The binder covered a surface near the C-terminus of its target, a LytTR family DNA-binding domain-containing protein from Senegalimassilia. This surface comprised a short strand, the face of a helix bearing both aromatic and charged side chains, and the tail that followed it. The binder was a helical miniprotein of 84 residues.

Target sequence: MVDPAEVEFVESERRKVRLHSVRGECIETYATLGQMLDMLPECFVHCHKSYLVNMACIVELRPSSVLLRSGREVPVSQRQRTSVRDSFFHYVGLNAR

Starting binder sequence: MTREEVEELRRRIENANADELEDLIDRMVRELARGGLSEEDFERLREGARSAASKRLAELAGVEEISPDLADEAVEYIIEKYRQ

This is the structural model for those sequences.
């Protein structure tokens, strides 16, 4: 099993998910994003119907995407934009109460 | 706030870790709301908060620098939450 801290984002395609590592490696398995989210650390968030993103790797929040420290860009749906923003700031410890 | 109190708050903000920064921003917002800070002093404190947020975010992401826009958004997120 790949170290979850090395996974930058997860994408789904049909009945599979692909786990993309910081090193550029990609591992496929039969799963849904929901199943993967249950197995992954709390630093992962649903950012798009087809993607989970590792918040520890985010270096920029863009209007329709996030930029990761590797230079990779992952889409964020308009529906989940506020949730991703709130989750990220909660994760980094800058949340409001 | 006295001038001395504003300067102490500025220093605390500039040196804040993540746990402290949110509380200090909350204090900035409360003091502005009750007339204890001028808008000019509030903006100076906001710049300090952005600098502290930038350093913290870069540390967490494991990079030397993060986007200035991300630091600005982090500070605005906290300000909006406490501005009634």
């Amino acid at each position: 099993m790949v170290d979850p801290a090395e996974v930058e984002f997860v994408e789904s395609e049909r009945r599979k998910v692909r786990l993309h590592s910081v090193r550029g490696e990609c591992i496929e398995t039969y799963a849904t994003l929901g199943q993967m989210l249950d197995m992954l650390p709390e630093c992962f968030v649903h950012c798009h119907k087809s993607y989970l993103v590792n918040m520890a790797c985010i270096v920029e929040l863009r209007p329709s995407s996030v930029l990761l420290r590797s230079g990779r860009e992952v889409p964020v749906s308009q529906r989940q934009r506020t949730s991703v923003r709130d989750s990220f700031f909660h994760y980094v410890g800058l949340n409001a109460r | 706030m006295t001038r001395e109190e504003v300067e102490e708050l500025r220093r605390r903000i500039e040196n804040a870790n993540a746990d402290e920064l949110e509380d200090l921003i909350d204090r900035m917002v409360r003091e502005l709301a009750r007339g204890g800070l001028s808008e000019e002093d509030f903006e100076r404190l906001r710049e300090g908060a952005r600098s502290a947020a930038s350093k913290r975010l870069a540390e967490l992401a494991g990079v030397e620098e993060i986007s200035p826009d991300l630091a600005d958004e982090a500070v605005e997120y906290i300000i909006e939450k406490y501005r009634q």

All structures and binding outcomes described here were predicted by computation, and none was measured.

At the start, the binder's fourth helix lay against the target's Arg85, Asp86, Phe88 and Phe89, its third helix reached the target's Val92 and Arg69, and its second met the target's tail at Asn95 and Ala96. Each variant was compared with its parent, the best design up to that point.

## Variant 1: positions 73 and 78

Given the replacements Glu73 to Tyr and Ile78 to Gln, the variant was expected to fall short of the parent in binding the target. Both lay in the binder's fourth helix. Glu73 had formed a salt bridge with the target's Arg85 and rested on Phe89, while Ile78 had touched the target's Leu94. The variant could not be placed reliably on the target. Losing a charge pair or making a nonpolar contact polar might each have contributed. The starting design remained the parent.

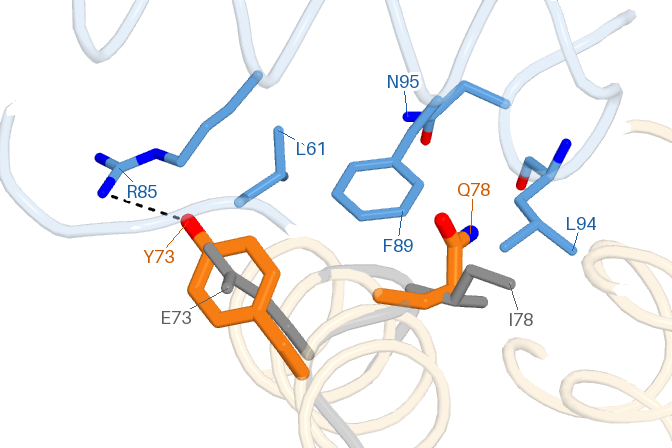
Glu73 to Tyr and Ile78 to Gln near the target's Arg85, Phe89 and Leu94, with old side chains gray, new ones orange and target residues blue. Throughout, dashed lines are the polar contacts of just the one model drawn; a bond that most other predictions lack is treated as absent in the text.

## Variant 2: positions 60 and 81

In this binder, Leu60 to Gln together with Lys81 to Glu was predicted to boost binding greatly. Gln60, in the third helix, kept the leucine's contact with the target's Val92. In the fourth helix, Lys81 had only grazed the target's Ala96, whereas Glu81 lay against it and hydrogen-bonded to its backbone. Elsewhere, the binder's Asp23 paired with the target's Arg97, its Arg56 reached Leu94, and its Tyr77 hydrogen-bonded to Asp86. A firmer hold on the tail was a plausible explanation, although neither replacement could be credited alone. Both were carried forward.

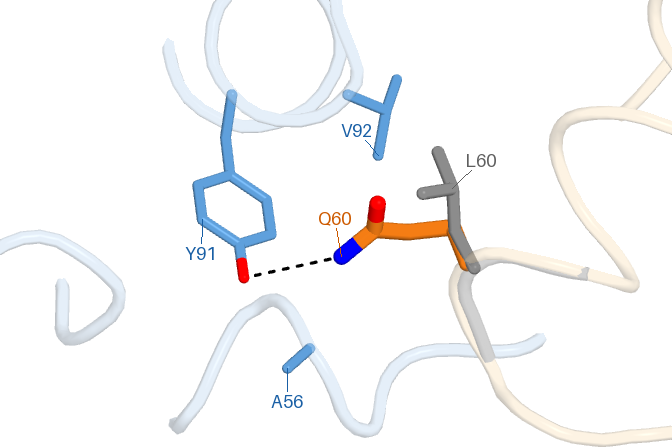
Leu60 to Gln beside the target's Ala56, Tyr91 and Val92.

## Variant 3: positions 22, 61 and 73

Glu22 to Ala, Ala61 to Phe and Glu73 to Ala rendered the binder much less potent at binding the target, according to the prediction. Ala73 still touched the target's Phe89 but could not keep the glutamate's salt bridges to the target's Arg81 and Arg85. Phe61, in the third helix, leaned on the target's Arg69 and Phe88, but the backbone hydrogen bond to Arg69 was gone. Glu22, in the second helix, had only brushed the target's tail, and Ala22 touched Arg97. The binder's Asp23 and Arg56 also lost their hold on this end of the target. The added packing apparently did not repay these losses, and the parent was kept.

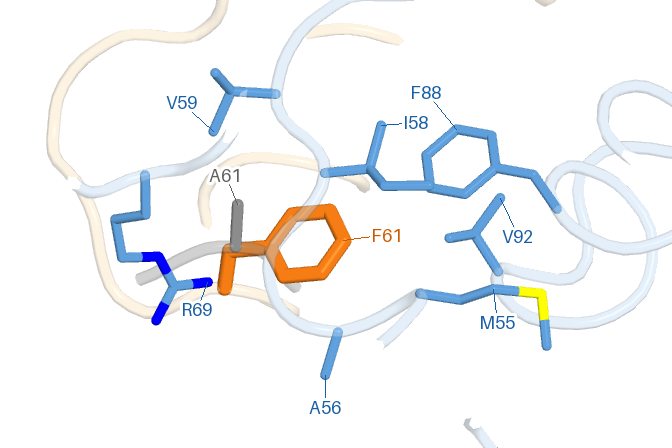
Ala61 to Phe among the target's Val59, Arg69, Phe88 and Val92.

## Variant 4: position 70

Leu70 to Phe appeared beneficial to predicted binding. In the binder's fourth helix, both side chains met the same target residues: Val59, Glu60 and Leu61 on the strand, and Phe88 and Phe89 on the helix. The larger ring probably filled this mostly nonpolar site more completely and suited its aromatic neighbours. The gain came even though the binder's Leu57, Ser67 and Glu73 each gave up some packing. As the only change, Phe70 could take the credit, and it entered the parent.

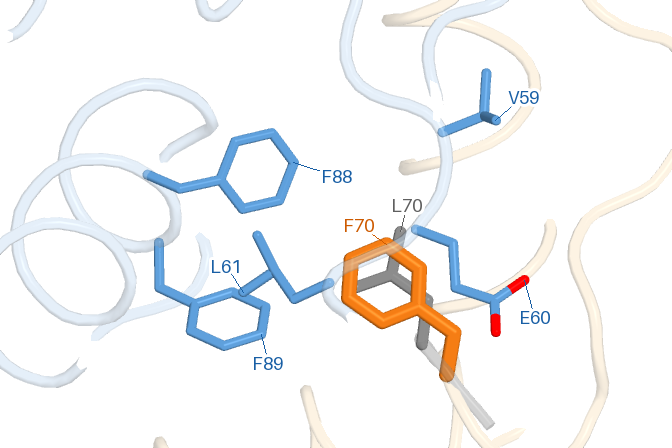
Leu70 to Phe against the target's Val59, Glu60, Leu61, Phe88 and Phe89.

## Variant 5: positions 22 and 81

In comparison to the parent, the binder carrying Glu22 to Ala and Glu81 to Lys showed a loss of computed affinity. Glu22 had by then packed against the target's Asn95 and paired with Arg97, whereas alanine scarcely reached Asn95. Lys81 exchanged the hydrogen bond to the backbone of the target's Ala96 for a salt bridge with Asp86. The binder's Arg56 also let go of the target's Val92 and Leu94. A looser grip on the tail may have outweighed the new charge pairing. Neither replacement was retained.

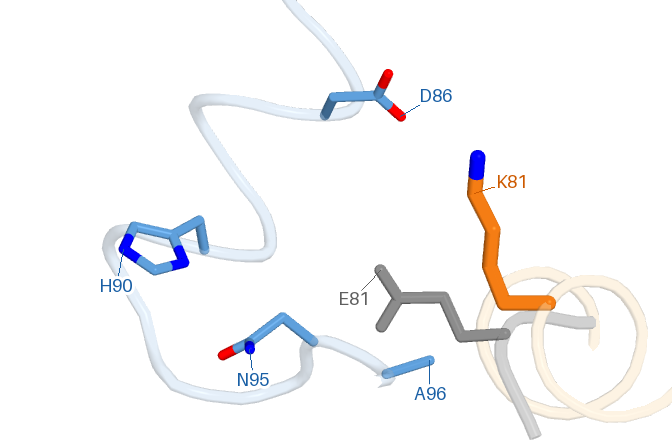
Glu81 to Lys near the target's Asp86, His90, Asn95 and Ala96.

## Variant 6: positions 61, 70 and 80

Swapping in Ala61 to Gln, Phe70 to Leu and Glu80 to Leu was predicted to leave a much weaker binder. Gln61 added hydrogen bonds to the backbone of the target's Met55, Ala56 and Ile58. However, Leu70 undid the earlier aromatic replacement and lost touch with the target's Glu60, while Leu80, also in the fourth helix, surrendered a salt bridge to Arg85 and found no lasting partner. The binder's Arg56 again left the target's Val92 and Leu94. The new hydrogen bonds were evidently insufficient, and the parent stood.

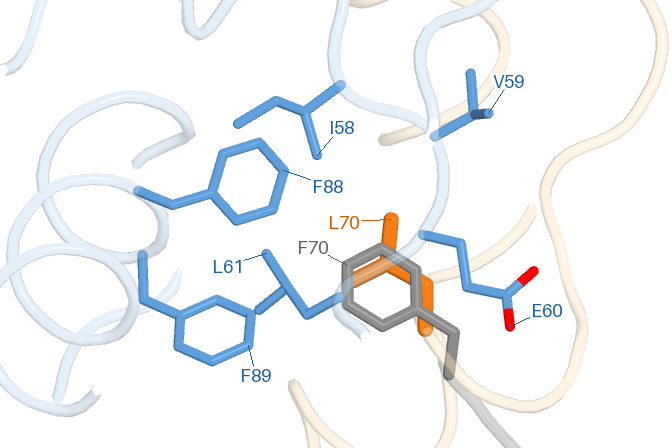
Phe70 to Leu facing the target's Val59, Leu61, Phe88 and Phe89.

## Variant 7: positions 56, 61 and 81

Given Arg56 to Tyr, Ala61 to Leu and Glu81 to Arg, the variant was expected to surpass the parent in binding. Tyr56, in the third helix, preserved the arginine's hydrogen bond to the backbone of the target's Val92 and its packing against Leu94. The binder's new Leu61 reached the target's Val59 and Phe88 while keeping the backbone hydrogen bond to Arg69, a combination that neither phenylalanine nor glutamine had achieved. The binder's Arg81 stayed against the target's Ala96 and, like lysine before it, paired with Asp86. Fuller nonpolar packing may have helped, but the contributions could not be separated. All three replacements passed into the parent.

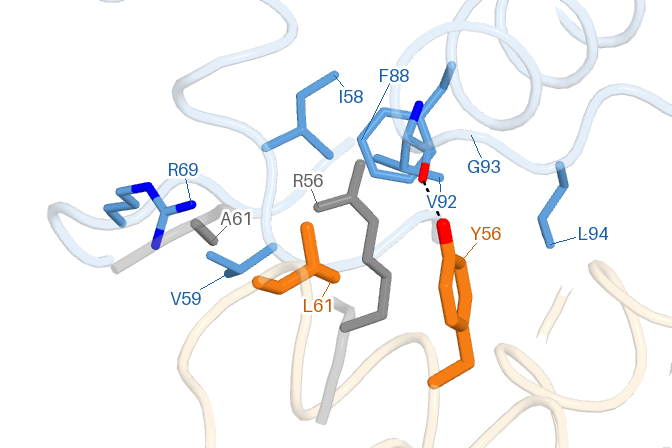
Ala61 to Leu and Arg56 to Tyr beside the target's Val59, Arg69, Phe88, Val92 and Leu94.

## Variant 8: position 57

In this binder, Leu57 to Arg sharply reduced predicted binding. The leucine, in the third helix, had rested on the target's Phe89, and with arginine no dependable arrangement of the complex emerged. A long, charged side chain was probably hard to accommodate beside this nonpolar patch, though it might also have disturbed the binder's own helices. Leucine was kept.

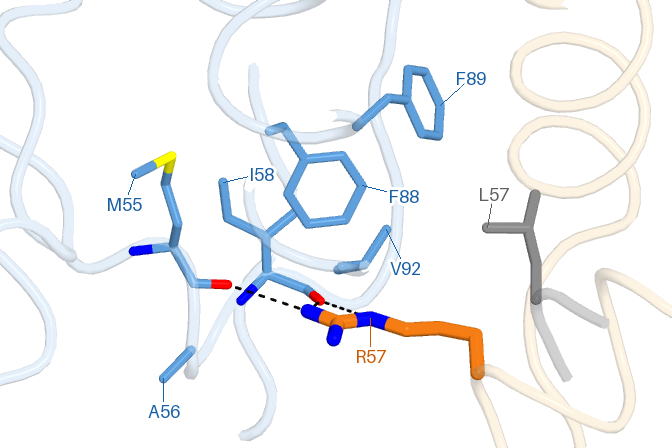
Leu57 to Arg near the target's Phe88, Phe89 and Val92.

## Variant 9: positions 57 and 82

Leu57 to Ala with Tyr82 to Phe rendered the binder far less potent in the prediction. The parent residues had touched the target's Phe89 and Arg97, respectively, and the variant's position on the target was uncertain. The replacement at 82, in the fourth helix, removed only a hydroxyl group, so the shortened side chain at 57 was the likelier, though unproven, cause. The parent was unchanged.

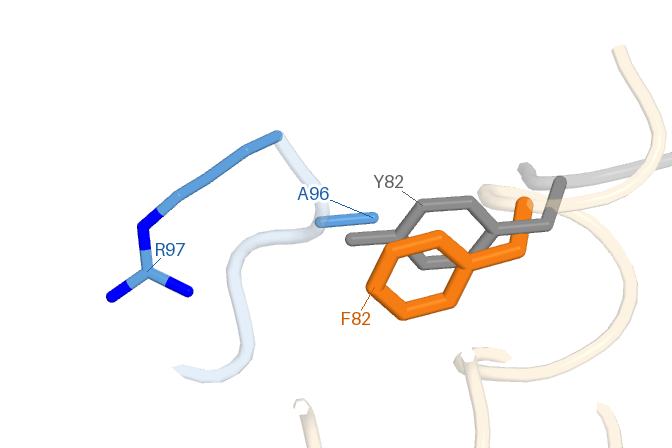
Tyr82 to Phe beside the target's Ala96 and Arg97.

## Variant 10: position 74

Ala74 to Ile appeared strongly detrimental to modelled binding. Both residues touched the target's Phe89 from the fourth helix. With isoleucine present, however, the binder's Leu57 lost Phe89, and its Tyr77 lost both packing and a backbone hydrogen bond with the target's Leu94, gaining contact with Arg85. The branched side chain probably took up too much room where the helices approached closely. Alanine remained.

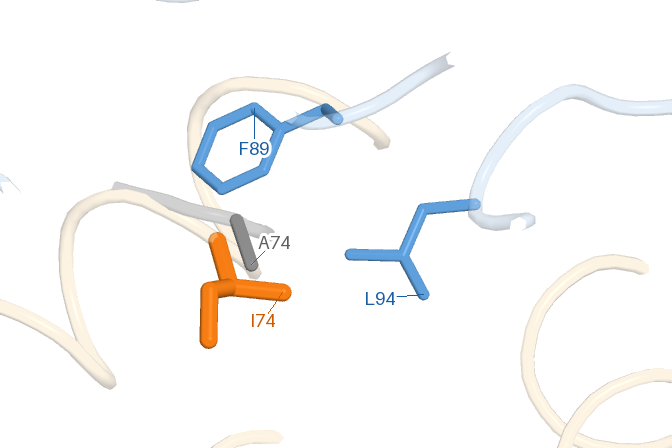
Ala74 to Ile next to the target's Phe89 and Leu94.

## Variant 11: positions 26, 70 and 74

Compared with the parent, the binder carrying Asp26 to Asn, Phe70 to Val and Ala74 to Glu showed a large loss of predicted affinity. No convincing complex was obtained. Asn26, in the second helix, lacked the charge that had paired with the target's Arg97. Valine was much smaller than the ring that had spanned the target's Leu61, Phe88 and Phe89, and Glu74 brought bulk and charge to a position facing Phe89. Any of these could have been costly, and none was kept.

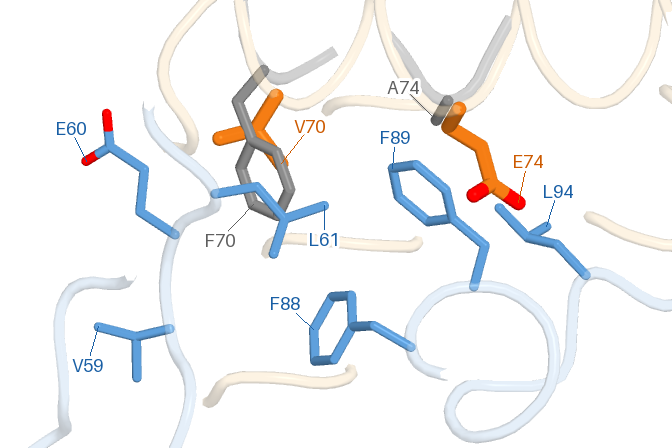
Phe70 to Val and Ala74 to Glu, with the variant laid onto the parent's pose, near the target's Leu61, Phe88 and Phe89.

## Variant 12: positions 22, 70 and 81

Swapping in Glu22 to Gln, Phe70 to Leu and Arg81 to Lys was expected to leave the binder weaker. Gln22 hydrogen-bonded to the backbone of the target's Ala96 as well as Asn95, so charge was not needed for that role. Leu70 again lost the target's Glu60, and Lys81 touched Ala96 without pairing with Asp86. Although the binder's Asp19 and Asp23 gained salt bridges to the target's Arg97, the result agreed with the earlier preference for phenylalanine at 70. The parent was retained.

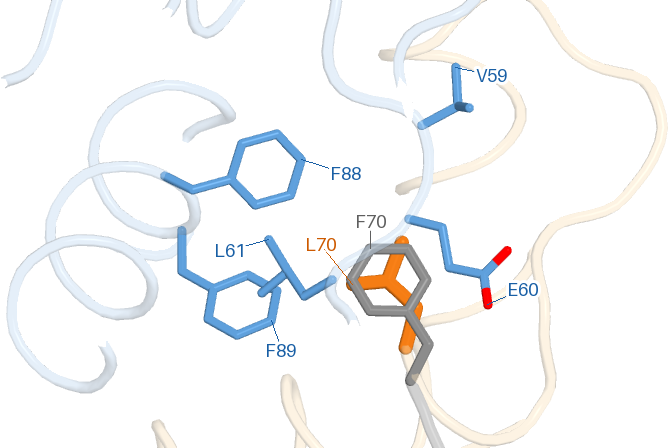
Phe70 to Leu among the target's Val59, Glu60, Leu61, Phe88 and Phe89.

## Variant 13: positions 70 and 73

Given Phe70 to Ala and Glu73 to Ala, the variant was predicted to fall far short of the parent. These replacements removed the ring that bridged the target's strand and helix, along with the glutamate that paired with the target's Arg81 and lay against Arg85 and Phe89. The variant had no well-defined binding position, presumably because the fourth helix had lost too much of its contact surface. Both were discarded.

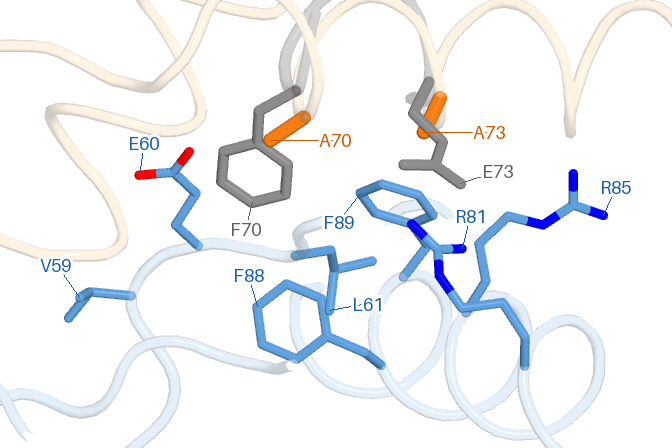
Phe70 to Ala and Glu73 to Ala, with the variant laid onto the parent's pose, facing the target's Leu61, Arg81, Arg85, Phe88 and Phe89.

## Variant 14: positions 58, 78 and 82

In this binder, Ala58 to Gln, Ile78 to Met and Tyr82 to Ala together boosted computed binding. Position 58, in the third helix, made no lasting target contact with either residue. Ile78 had only skimmed the target's Leu94 and Ala96, whereas the longer, flexible methionine settled against Leu94. Ala82 gave up the tyrosine's contact with the target's Arg97, and the binder's Glu22 gained contact with Ala96.

Better packing on the tail was a possible cause, but the contacts explained the gain only in part, since the binder's Arg81 lost its salt bridge to the target's Asp86. The binder's Leu57 contact with Phe89 and its Tyr77 hydrogen bond to Leu94 also vanished, so losing those was not in itself prohibitive. This variant became the parent.

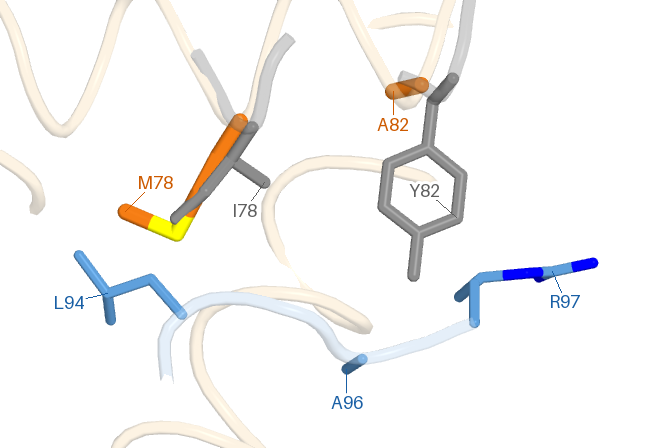
Ile78 to Met and Tyr82 to Ala along the target's Leu94, Ala96 and Arg97.

## Variant 15: positions 22 and 77

Glu22 to Ile and Tyr77 to Glu were predicted to render the binder less potent. Ile22 still touched the target's Leu94, but the hydrogen bonds to the backbone of Asn95 and Ala96 disappeared. Tyr77, in the fourth helix, had spanned the target's Asp86, Phe89 and Leu94. Glu77 gained a salt bridge to the target's Arg85 and a hydrogen bond to Asn95, but left Leu94 and placed its negative charge close to Asp86. That repulsion and the lost backbone bonds may have outweighed the gains. The parent stayed.

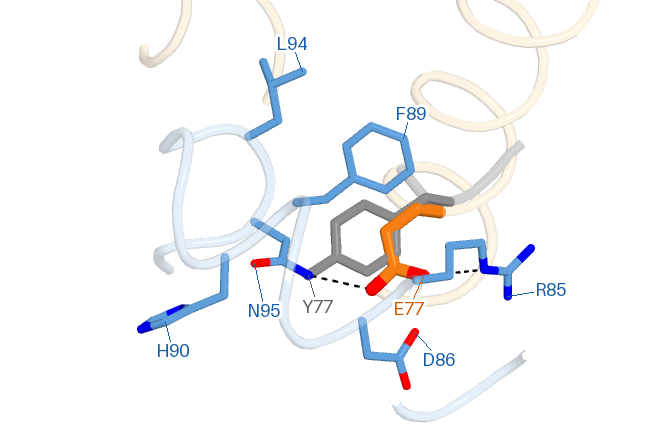
Tyr77 to Glu near the target's Arg85, Asp86, Phe89, Leu94 and Asn95.

## Variant 16: positions 57 and 77

Leu57 to Tyr with Tyr77 to His appeared highly detrimental to predicted binding, and the complex could not be modelled with confidence. Histidine offered a smaller, more polar ring to the target's Asp86, Phe89 and Leu94. Leu57 had made only glancing contact with the target's Val92, yet a third substitute for it had now accompanied a severe loss. This suggested that the leucine's fit mattered beyond its direct contacts, perhaps in holding the binder's helices in place. Neither replacement was adopted.

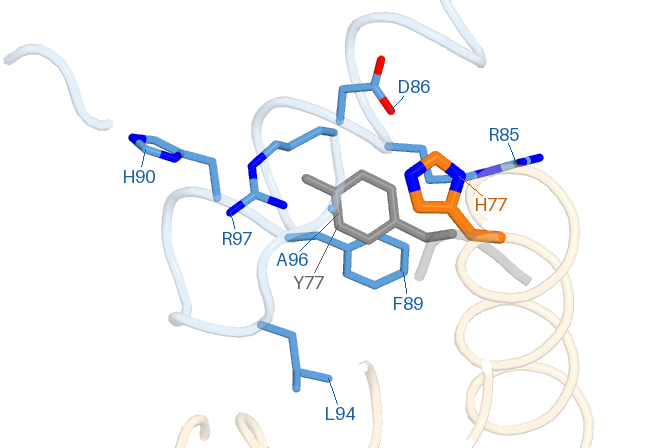
Tyr77 to His beside the target's Asp86, Phe89, His90 and Leu94.

## What the predictions favored

The best design was variant 14, which had a confidently modelled interface and was predicted to bind far better than the starting design. It differed from the start at Tyr56, Gln58, Gln60, Leu61, Phe70, Met78, Arg81 and Ala82.

Final binder sequence: MTREEVEELRRRIENANADELEDLIDRMVRELARGGLSEEDFERLREGARSAASKYLQEQLGVEEISPDFADEAVEYMIERARQ

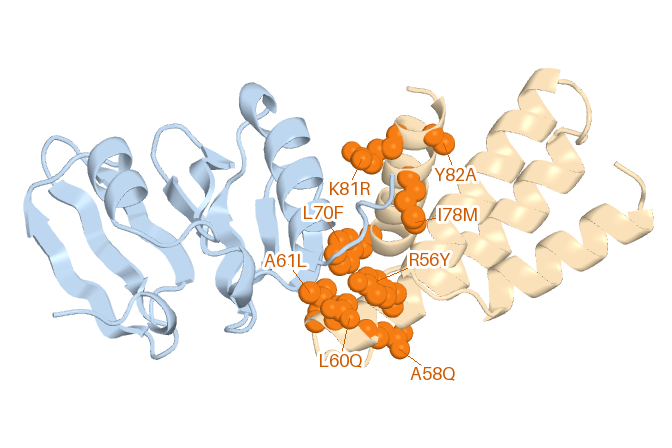
The final complex, with the target pale blue, the binder pale orange and the side chains that differ from the start shown as orange spheres.

The predictions favored closely fitted nonpolar side chains around the target's Phe88 and Phe89. Single replacements gave the clearest evidence: the binder did better with phenylalanine than leucine at 70, with alanine than isoleucine at 74, and with leucine than arginine at 57.

The other preferences rested on combined replacements. Leucine at binder position 61 covered the target's Val59 and Phe88 while preserving the backbone bond to Arg69, and the binder's Tyr56, Tyr77 and Met78 gathered around the target's Leu94. At the edges, the favored design set the acidic Glu73, Glu80 and Asp26 against the target's Arg81, Arg85 and Arg97, respectively, and used a polar side chain at 22 to hydrogen-bond to the tail's backbone.

The changes to avoid, on these predictions, were a smaller residue at binder position 70, bulk at 74, departures from leucine at 57 and, less certainly, removal of those acidic groups or a negative charge at 77 beside the target's Asp86. New polar contacts at the rim did not rescue variants that had also cut back the packing at the centre.